Side-chain swaps in a minibinder against shikimate kinase

The starting design was a helical, 64-residue minibinder modelled against shikimate kinase from Bacillaceae.

Target sequence: MHSIYLVGFMGSGKTSIAKGLQQWLRMETYDTDALIEANYGQSIPKIFAEDGEETFRQYETNTLKQTVQEDAIVATGGGIVEREENRSWLKEHGIVIFLETSWDEINRRLIHDTSRPIWNNQNRDKHALLHRRTPLYEEVADKTVITDDKSVEQICDEIIAFVHKIEKD

Starting binder: MSKKEKAAEVIIDFLADRSDEYLDLFKENGFTVDSLAEETGGKINRKDIKKALSKIVEEIRKKQ

Folding the sequences together gives this model.
């Protein structure tokens, strides 16, 4: 079975969905952020602080291209679609699922129960970032799954149905 | 923009590019964006805020 790549903005549930799919499909899961940290021996905040964002992006591209392309579930970072090289690679490898989560749901998950006005103003810029990235997620995706108001099981069922359809053809 | 607001911007930018693993790590250990911004908000530039964030991550992981 081709590997399944999960893309989506922060708070879309990529890690939780990967773990759910692992149980049903009996496929190993990987997380590109964890793989970067393992490959380069440093935490991501430390890579950013010491080596900079451009270096991190190159590490992310290198790590993406080294992922197992069969029988794996790969959760990716929310920014993996920013580089054209990554988007081109994702279009040619595996099955890509865009986990689409509304801004309201992302904001709720990010802030917890805080409704402070200061954070609401900062979050407008991140709402615009989600809007800008959505076409990039859609560009690479073989299937978009809306996550709002769905359980992990429901989301996994939709993904599995799609993947079985694709692999059958 | 206050130091806390700047730190919050840096932390949200960082989380926006990650998998859910960092968001979950912070939530499971009782952090919010607000509390992370408080812990790191004495720093002015993005590099120093990220250094402070890396130390928080190290401390969380040591407790495991």
């Amino acid at each position: 079975m081709h590997s399944i790549y999960l893309v989506g903005f922060m708070g879309s549930g990529k890690t939780s969905i990967a773990k759910g799919l692992q149980q049903w499909l009996r496929m190993e899961t990987y997380d590109t952020d964890a793989l970067i940290e393992a490959n380069y021996g440093q935490s991501i905040p430390k890579i950013f602080a010491e080596d900079g964002e451009e270096t991190f992006r190159q590490y992310e591209t290198n790590t993406l291209k080294q992922t197992v392309q069969e029988d794996a579930i790969v959760a990716t970072g929310g920014g993996i679609v920013e580089r054209e090289e990554n988007r081109s690679w994702l279009k040619e490898h595996g099955i890509v699922i865009f986990l689409e989560t509304s801004w309201d749901e992302i904001n709720r998950r990010l802030i917890h129960d805080t409704s402070r006005p200061i954070w609401n103003n900062q979050n407008r810029d991140k709402h615009a970032l989600l809007h800008r990235r959505t076409p990039l997620y859609e560009e690479v995706a073989d299937k978009t799954v809306i996550t709002d108001d769905k359980s992990v099981e429901q989301i996994c069922d939709e993904i599995i149905a799609f993947v079985h359809k694709i692999e059958k053809d | 923009m206050s130091k806390k607001e700047k730190a919050a911007e840096v932390i949200i930018d960082f989380l926006a590019d990650r998998s859910d693993e960092y968001l979950d790590l912070f939530k499971e250990n009782g952090f919010t964006v607000d509390s992370l911004a408080e812990e790191t908000g004495g720093k002015i530039n993005r590099k120093d805020i990220k250094k402070a964030l890396s130390k928080i991550v190290e401390e969380i992981r040591k407790k495991q």

The binder's first helix ended at Asp17, which sat against the target's Gly78 and Gly79. The next loop and helix lay along target Thr15, Asp31, Asp33 and Glu37, while helix 4 covered the target stretch from Pro45 to Ala49. All structures and binding changes here were computed, with nothing measured at the bench.

1. For the p.Val57Asn variant, predicted affinity declined sharply. Val57, in helix 4, had only grazed target Pro45, yet the variant could not be placed reliably. So light a contact hardly explains the loss; perhaps valine supported the binder's own fold.

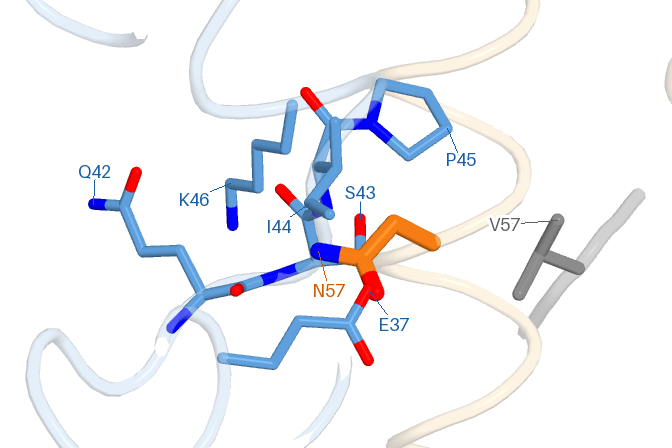
p.Val57Asn overlaid on the earlier pose, with the old side chain gray, the new one orange and target residues, including Ile44, Pro45 and Lys46, blue. In every panel, a dashed line is a polar contact in that particular model; the text follows the consensus of the predictions, so the two can differ.

2. Predicted binding by the p.Asp17Leu variant trailed far behind that of the running best. Asp17 had formed salt bridges with target Arg57 and Arg133, plus backbone hydrogen bonds with the two glycines. Leucine gave no dependable pose, probably because a hydrocarbon cannot satisfy those arginines.

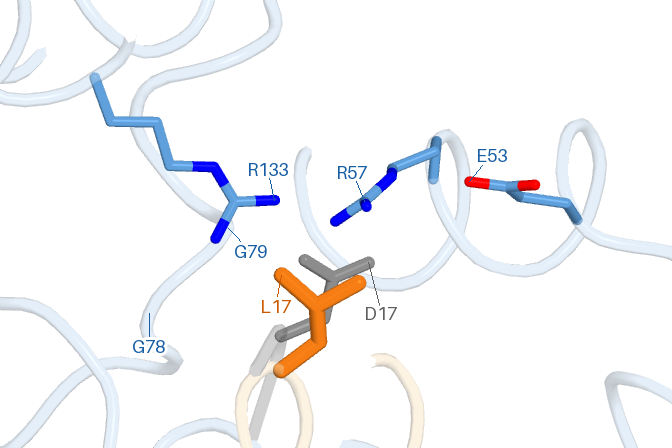
p.Asp17Leu overlaid on the earlier pose, near target Arg57, Gly78, Gly79 and Arg133.

3. When introduced into this binder, p.Glu21Tyr improved predicted binding. Glu21, in helix 2, had held a negative charge near target Asp31. Tyrosine instead packed against target Asp31, Asp33 and Ala34 and hydrogen-bonded to Glu37, so it plausibly relieved repulsion while covering more of this acidic patch. The swap was carried forward.

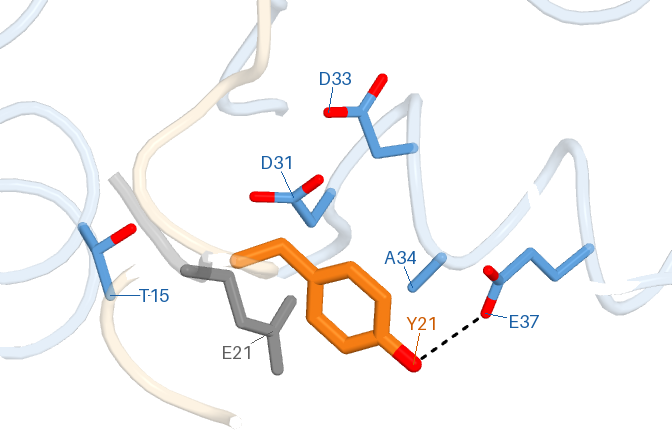
p.Glu21Tyr beside target Asp31, Asp33, Ala34 and Glu37.

4. Judged against the running best, p.Lys27Tyr conferred greatly diminished binding in the prediction. Lys27, in helix 2, had formed a salt bridge with target Asp113, and the variant's placement was uncertain. The lost charge need not be the cause, since the bulky ring may itself have fitted poorly.

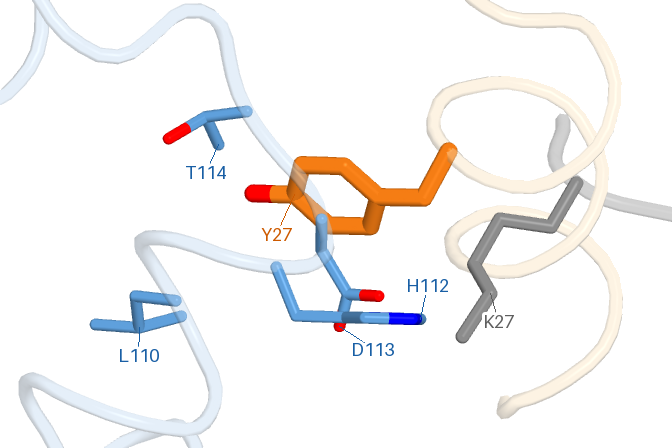
p.Lys27Tyr overlaid on the earlier pose, near target His112, Asp113 and Thr114.

5. For modelled binding, p.Ala8Ser was very harmful. Ala8, in helix 1, had rested against target Ile118, and serine left no convincing complex. A hydroxyl may be unwelcome at this nonpolar contact, and serine also favors helices less than alanine does.

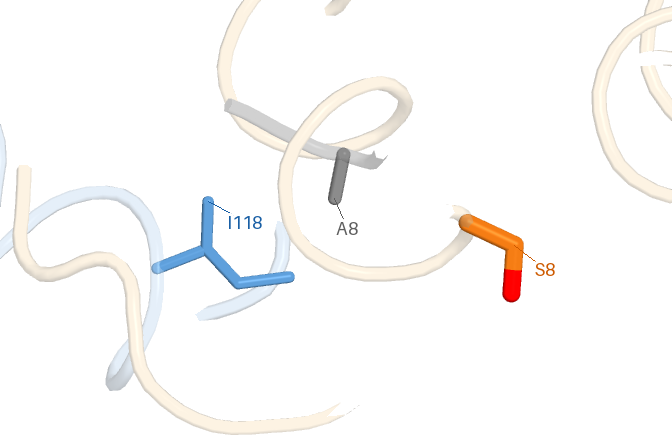
p.Ala8Ser overlaid on the earlier pose, next to target Ile118.

6. For the p.Asp20Leu variant, computed affinity fell steeply. Asp20, at the start of helix 2, had hydrogen-bonded to the backbone of target Lys14 and Thr15. A leucine side chain cannot accept such bonds, which may be why this design had no trustworthy pose.

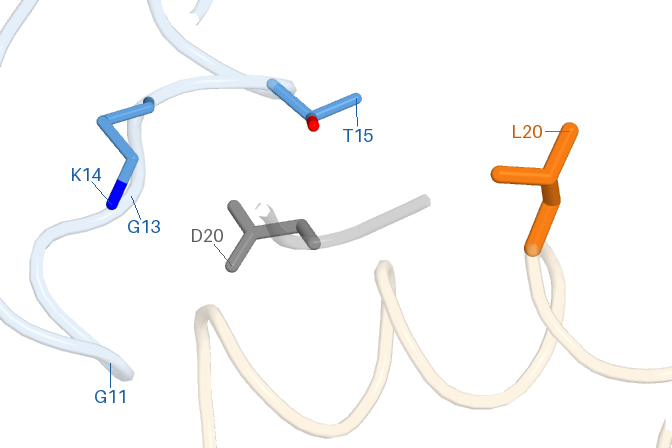
p.Asp20Leu overlaid on the earlier pose, near target Gly11, Gly13, Lys14 and Thr15.

7. Expected binding by the p.Ser54Glu variant trailed that of the running best. Ser54, in helix 4, had nestled against target Pro45 and Lys46. Glutamate kept only the lysine contact and came close to target Glu50, suggesting a cost in both packing and repulsion.

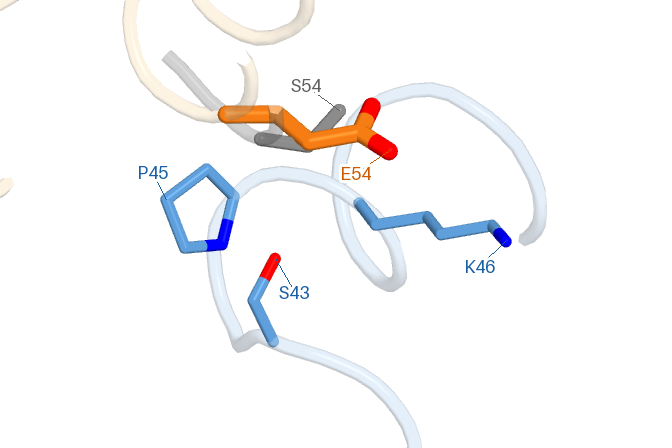
p.Ser54Glu with target Ser43, Pro45 and Lys46.

8. Introducing p.Asp34Phe improved predicted binding. In the running best, Asp34 of helix 3 had merely brushed target Ser115 and Ile118, whereas phenylalanine packed against Ser115. The larger ring probably filled space that aspartate left open. Elsewhere, binder Arg18 gained a salt bridge with target Glu60, though binder Ile12 lost contact with target Ile118. The swap was kept alongside Tyr21.

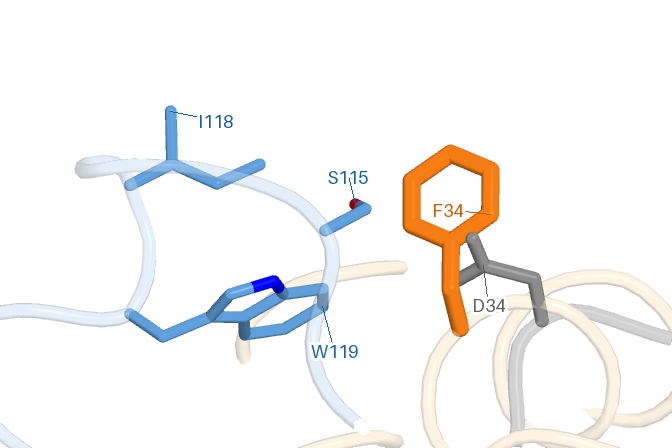
p.Asp34Phe beside target Ser115, Ile118 and Trp119.

9. Against the running best, p.Tyr22Trp gave much weaker modelled binding. Tyr22, in helix 2, had packed against target Glu37, Ile44 and Pro45, hydrogen-bonding to Glu37 and the Ile44 backbone. Tryptophan kept the packing but traded those bonds for one to target Asp33. Neighboring binder contacts shifted too, as though the larger ring had disturbed a close fit.

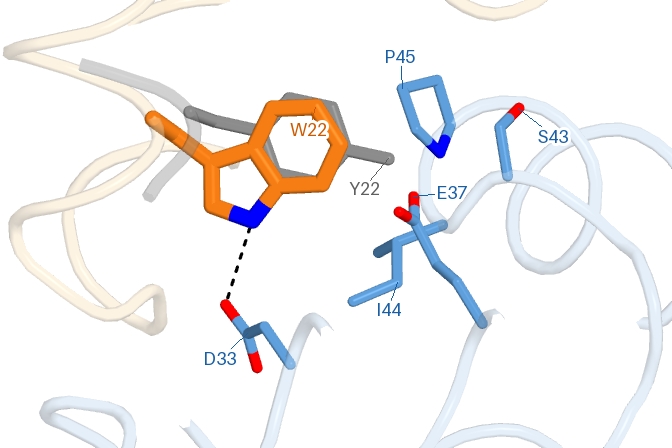
p.Tyr22Trp among target Asp33, Glu37, Ile44 and Pro45.

10. For predicted binding, p.Asp17Phe was severely harmful. The aspartate had still bridged target Arg57 and Arg133, and with phenylalanine no reliable arrangement emerged. As with leucine, hydrophobic bulk appeared to be no substitute for charge pairing.

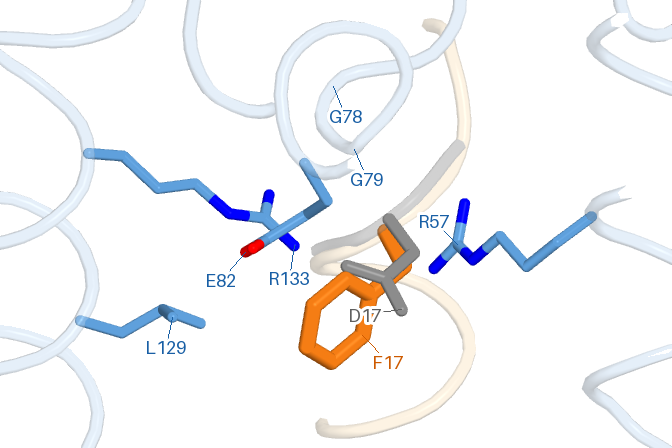
p.Asp17Phe with target Arg57, Gly78, Gly79 and Arg133.

11. For the p.Phe14Tyr variant, predicted affinity declined. Both rings packed from helix 1 against target Ile44, Pro45 and Phe48, so the direct contacts do not explain the drop. The added hydroxyl may have suited this greasy patch poorly, and binder Arg18 also lost its packing against target Ile44.

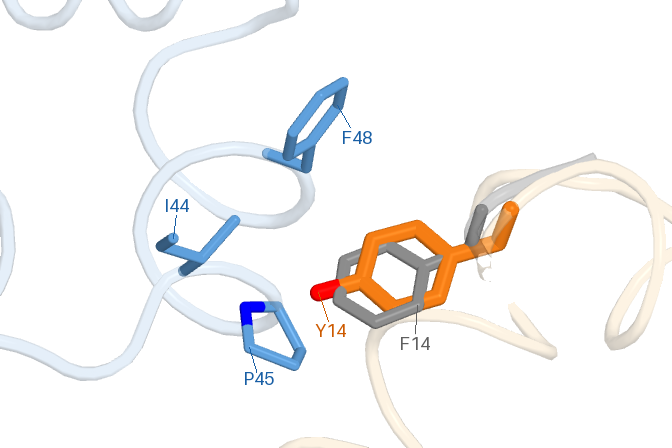
p.Phe14Tyr against target Ile44, Pro45 and Phe48.

12. Computed binding by the p.Arg18Pro variant fell far short of the running best. From the loop after helix 1, Arg18 had paired with target Asp33 and Glu60, packed against Ile44 and Phe56, and made a backbone hydrogen bond with Gly78. The variant could not be positioned with confidence. Proline removes the charge, shortens the reach and constrains the backbone, any of which could matter.

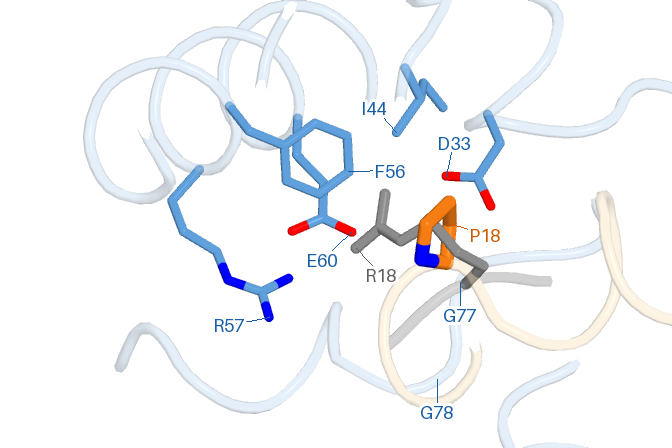
p.Arg18Pro with target Asp33, Ile44, Phe56, Glu60 and Gly78.

13. When introduced into this binder, p.Lys27Ile had essentially no effect on predicted binding. By now Lys27 only skimmed target Asp113, and isoleucine made no consistent target contact. The charge therefore looked dispensable, suggesting that the earlier trouble here came from tyrosine itself. The running best retained lysine.

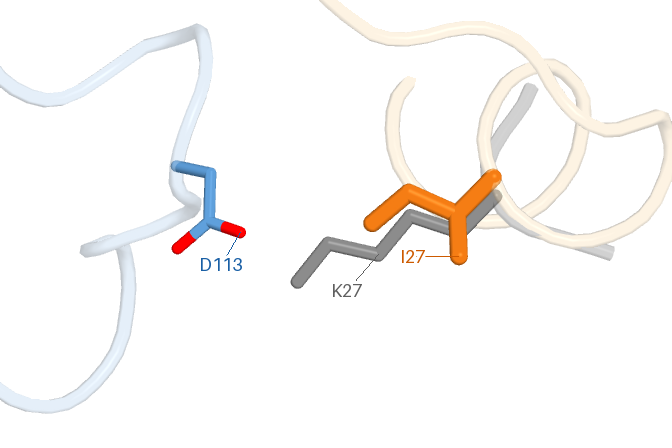
p.Lys27Ile near target Asp113.

14. Judged against the running best, p.Asp17Asn conferred diminished predicted binding. Asparagine kept the backbone bond to target Gly79 and hydrogen-bonded to Arg133, but both salt bridges and the Gly78 bond were gone. It cost less than leucine or phenylalanine, presumably because similar shape and polarity preserved part of the network.

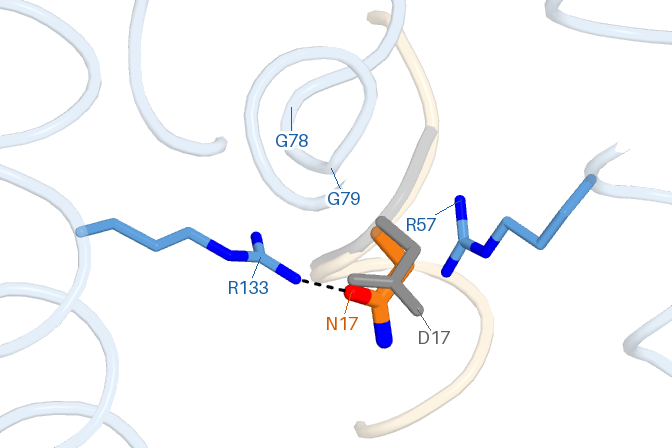
p.Asp17Asn beside target Arg57, Gly78, Gly79 and Arg133.

15. For computed binding, p.Phe14Asn was very damaging. It removed the ring that had covered target Ile44, Pro45 and Phe48, and no credible pose remained. Together with the milder loss from tyrosine, this pointed to a need for a large nonpolar side chain.

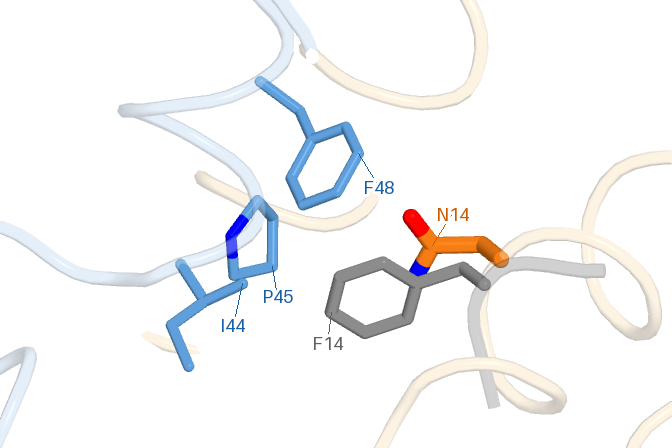
p.Phe14Asn with target Ile44, Pro45 and Phe48.

16. For the p.Glu9Leu variant, expected affinity declined. Glu9, in helix 1, had lain against target Gln122, close to the like charge of Asp125. Leucine removed that repulsion and packed against target Ile118 and Gln122, so the local contacts leave the result unexplained.

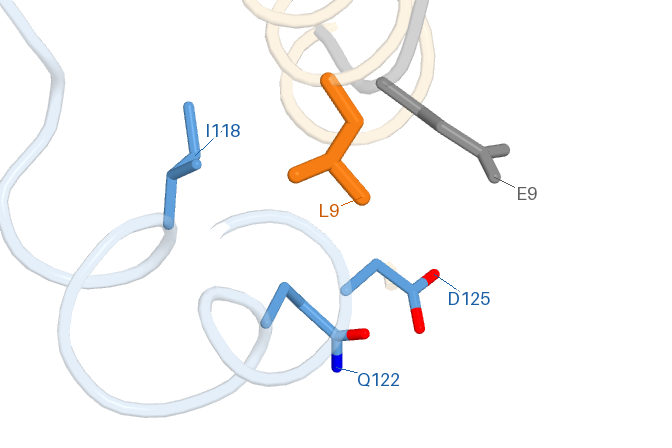
p.Glu9Leu near target Ile118, Gln122 and Asp125.

17. Predicted binding by the p.Lys50Tyr variant surpassed that of the running best. Lys50, in helix 4, had leaned on target Phe48 and Ala49. Tyrosine kept both contacts and added packing and a hydrogen bond with target Glu53. Its ring and hydroxyl seemed well matched to a nonpolar patch with an acidic rim, and the swap was kept.

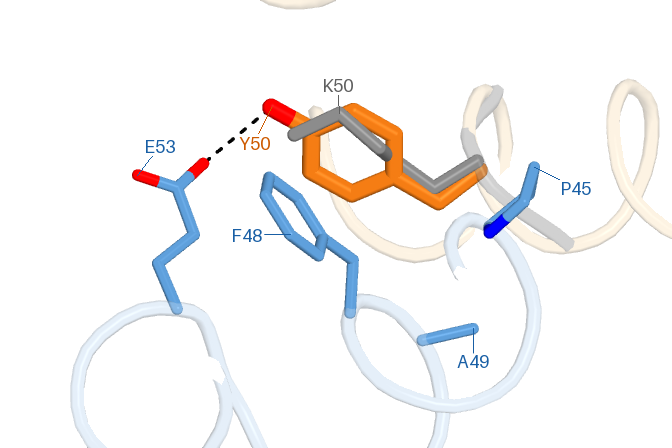
p.Lys50Tyr beside target Pro45, Phe48, Ala49 and Glu53.

The best design overall combined p.Glu21Tyr, p.Asp34Phe and p.Lys50Tyr. Its predicted binding was far better than that of the start, and its interface was modelled with confidence.

Final binder: MSKKEKAAEVIIDFLADRSDYYLDLFKENGFTVFSLAEETGGKINRKDIYKALSKIVEEIRKKQ

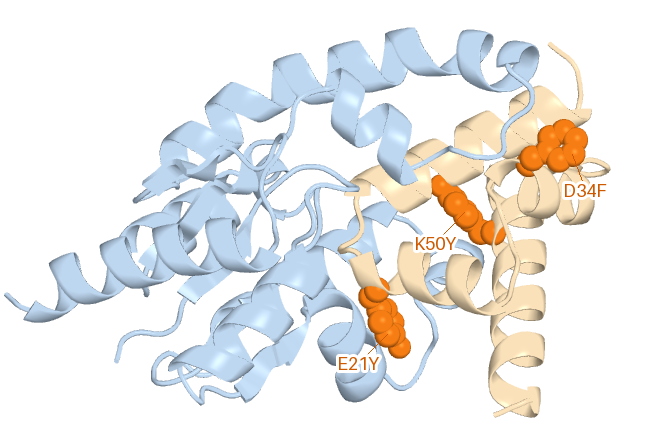
The final complex, with the target pale blue, the binder pale orange and the side chains that differ from the start as orange spheres.

For this target, the predictions favored a polar center on the binder: Asp17 between target Arg57 and Arg133, Arg18 reaching target Asp33, and Asp20 bonding to the backbone of target Lys14 and Thr15. Beside it, they favored binder Phe14 and Tyr22 over the target's Ile44 and Pro45, where even closely related rings fared worse. The gains came from aromatics around that center, with binder Tyr21 and Tyr50 hydrogen-bonding to target glutamates and Phe34 ending up against target Ile118.

The predictions also favored keeping the binder's small Ala8 and Ser54, its nonpolar Val57 and its Glu9. The binder swaps to avoid were uncharged residues at position 17, proline at 18, leucine at 20, added polarity at 8, 14 or 57, glutamate at 54, and tyrosine at 27, where isoleucine was tolerated.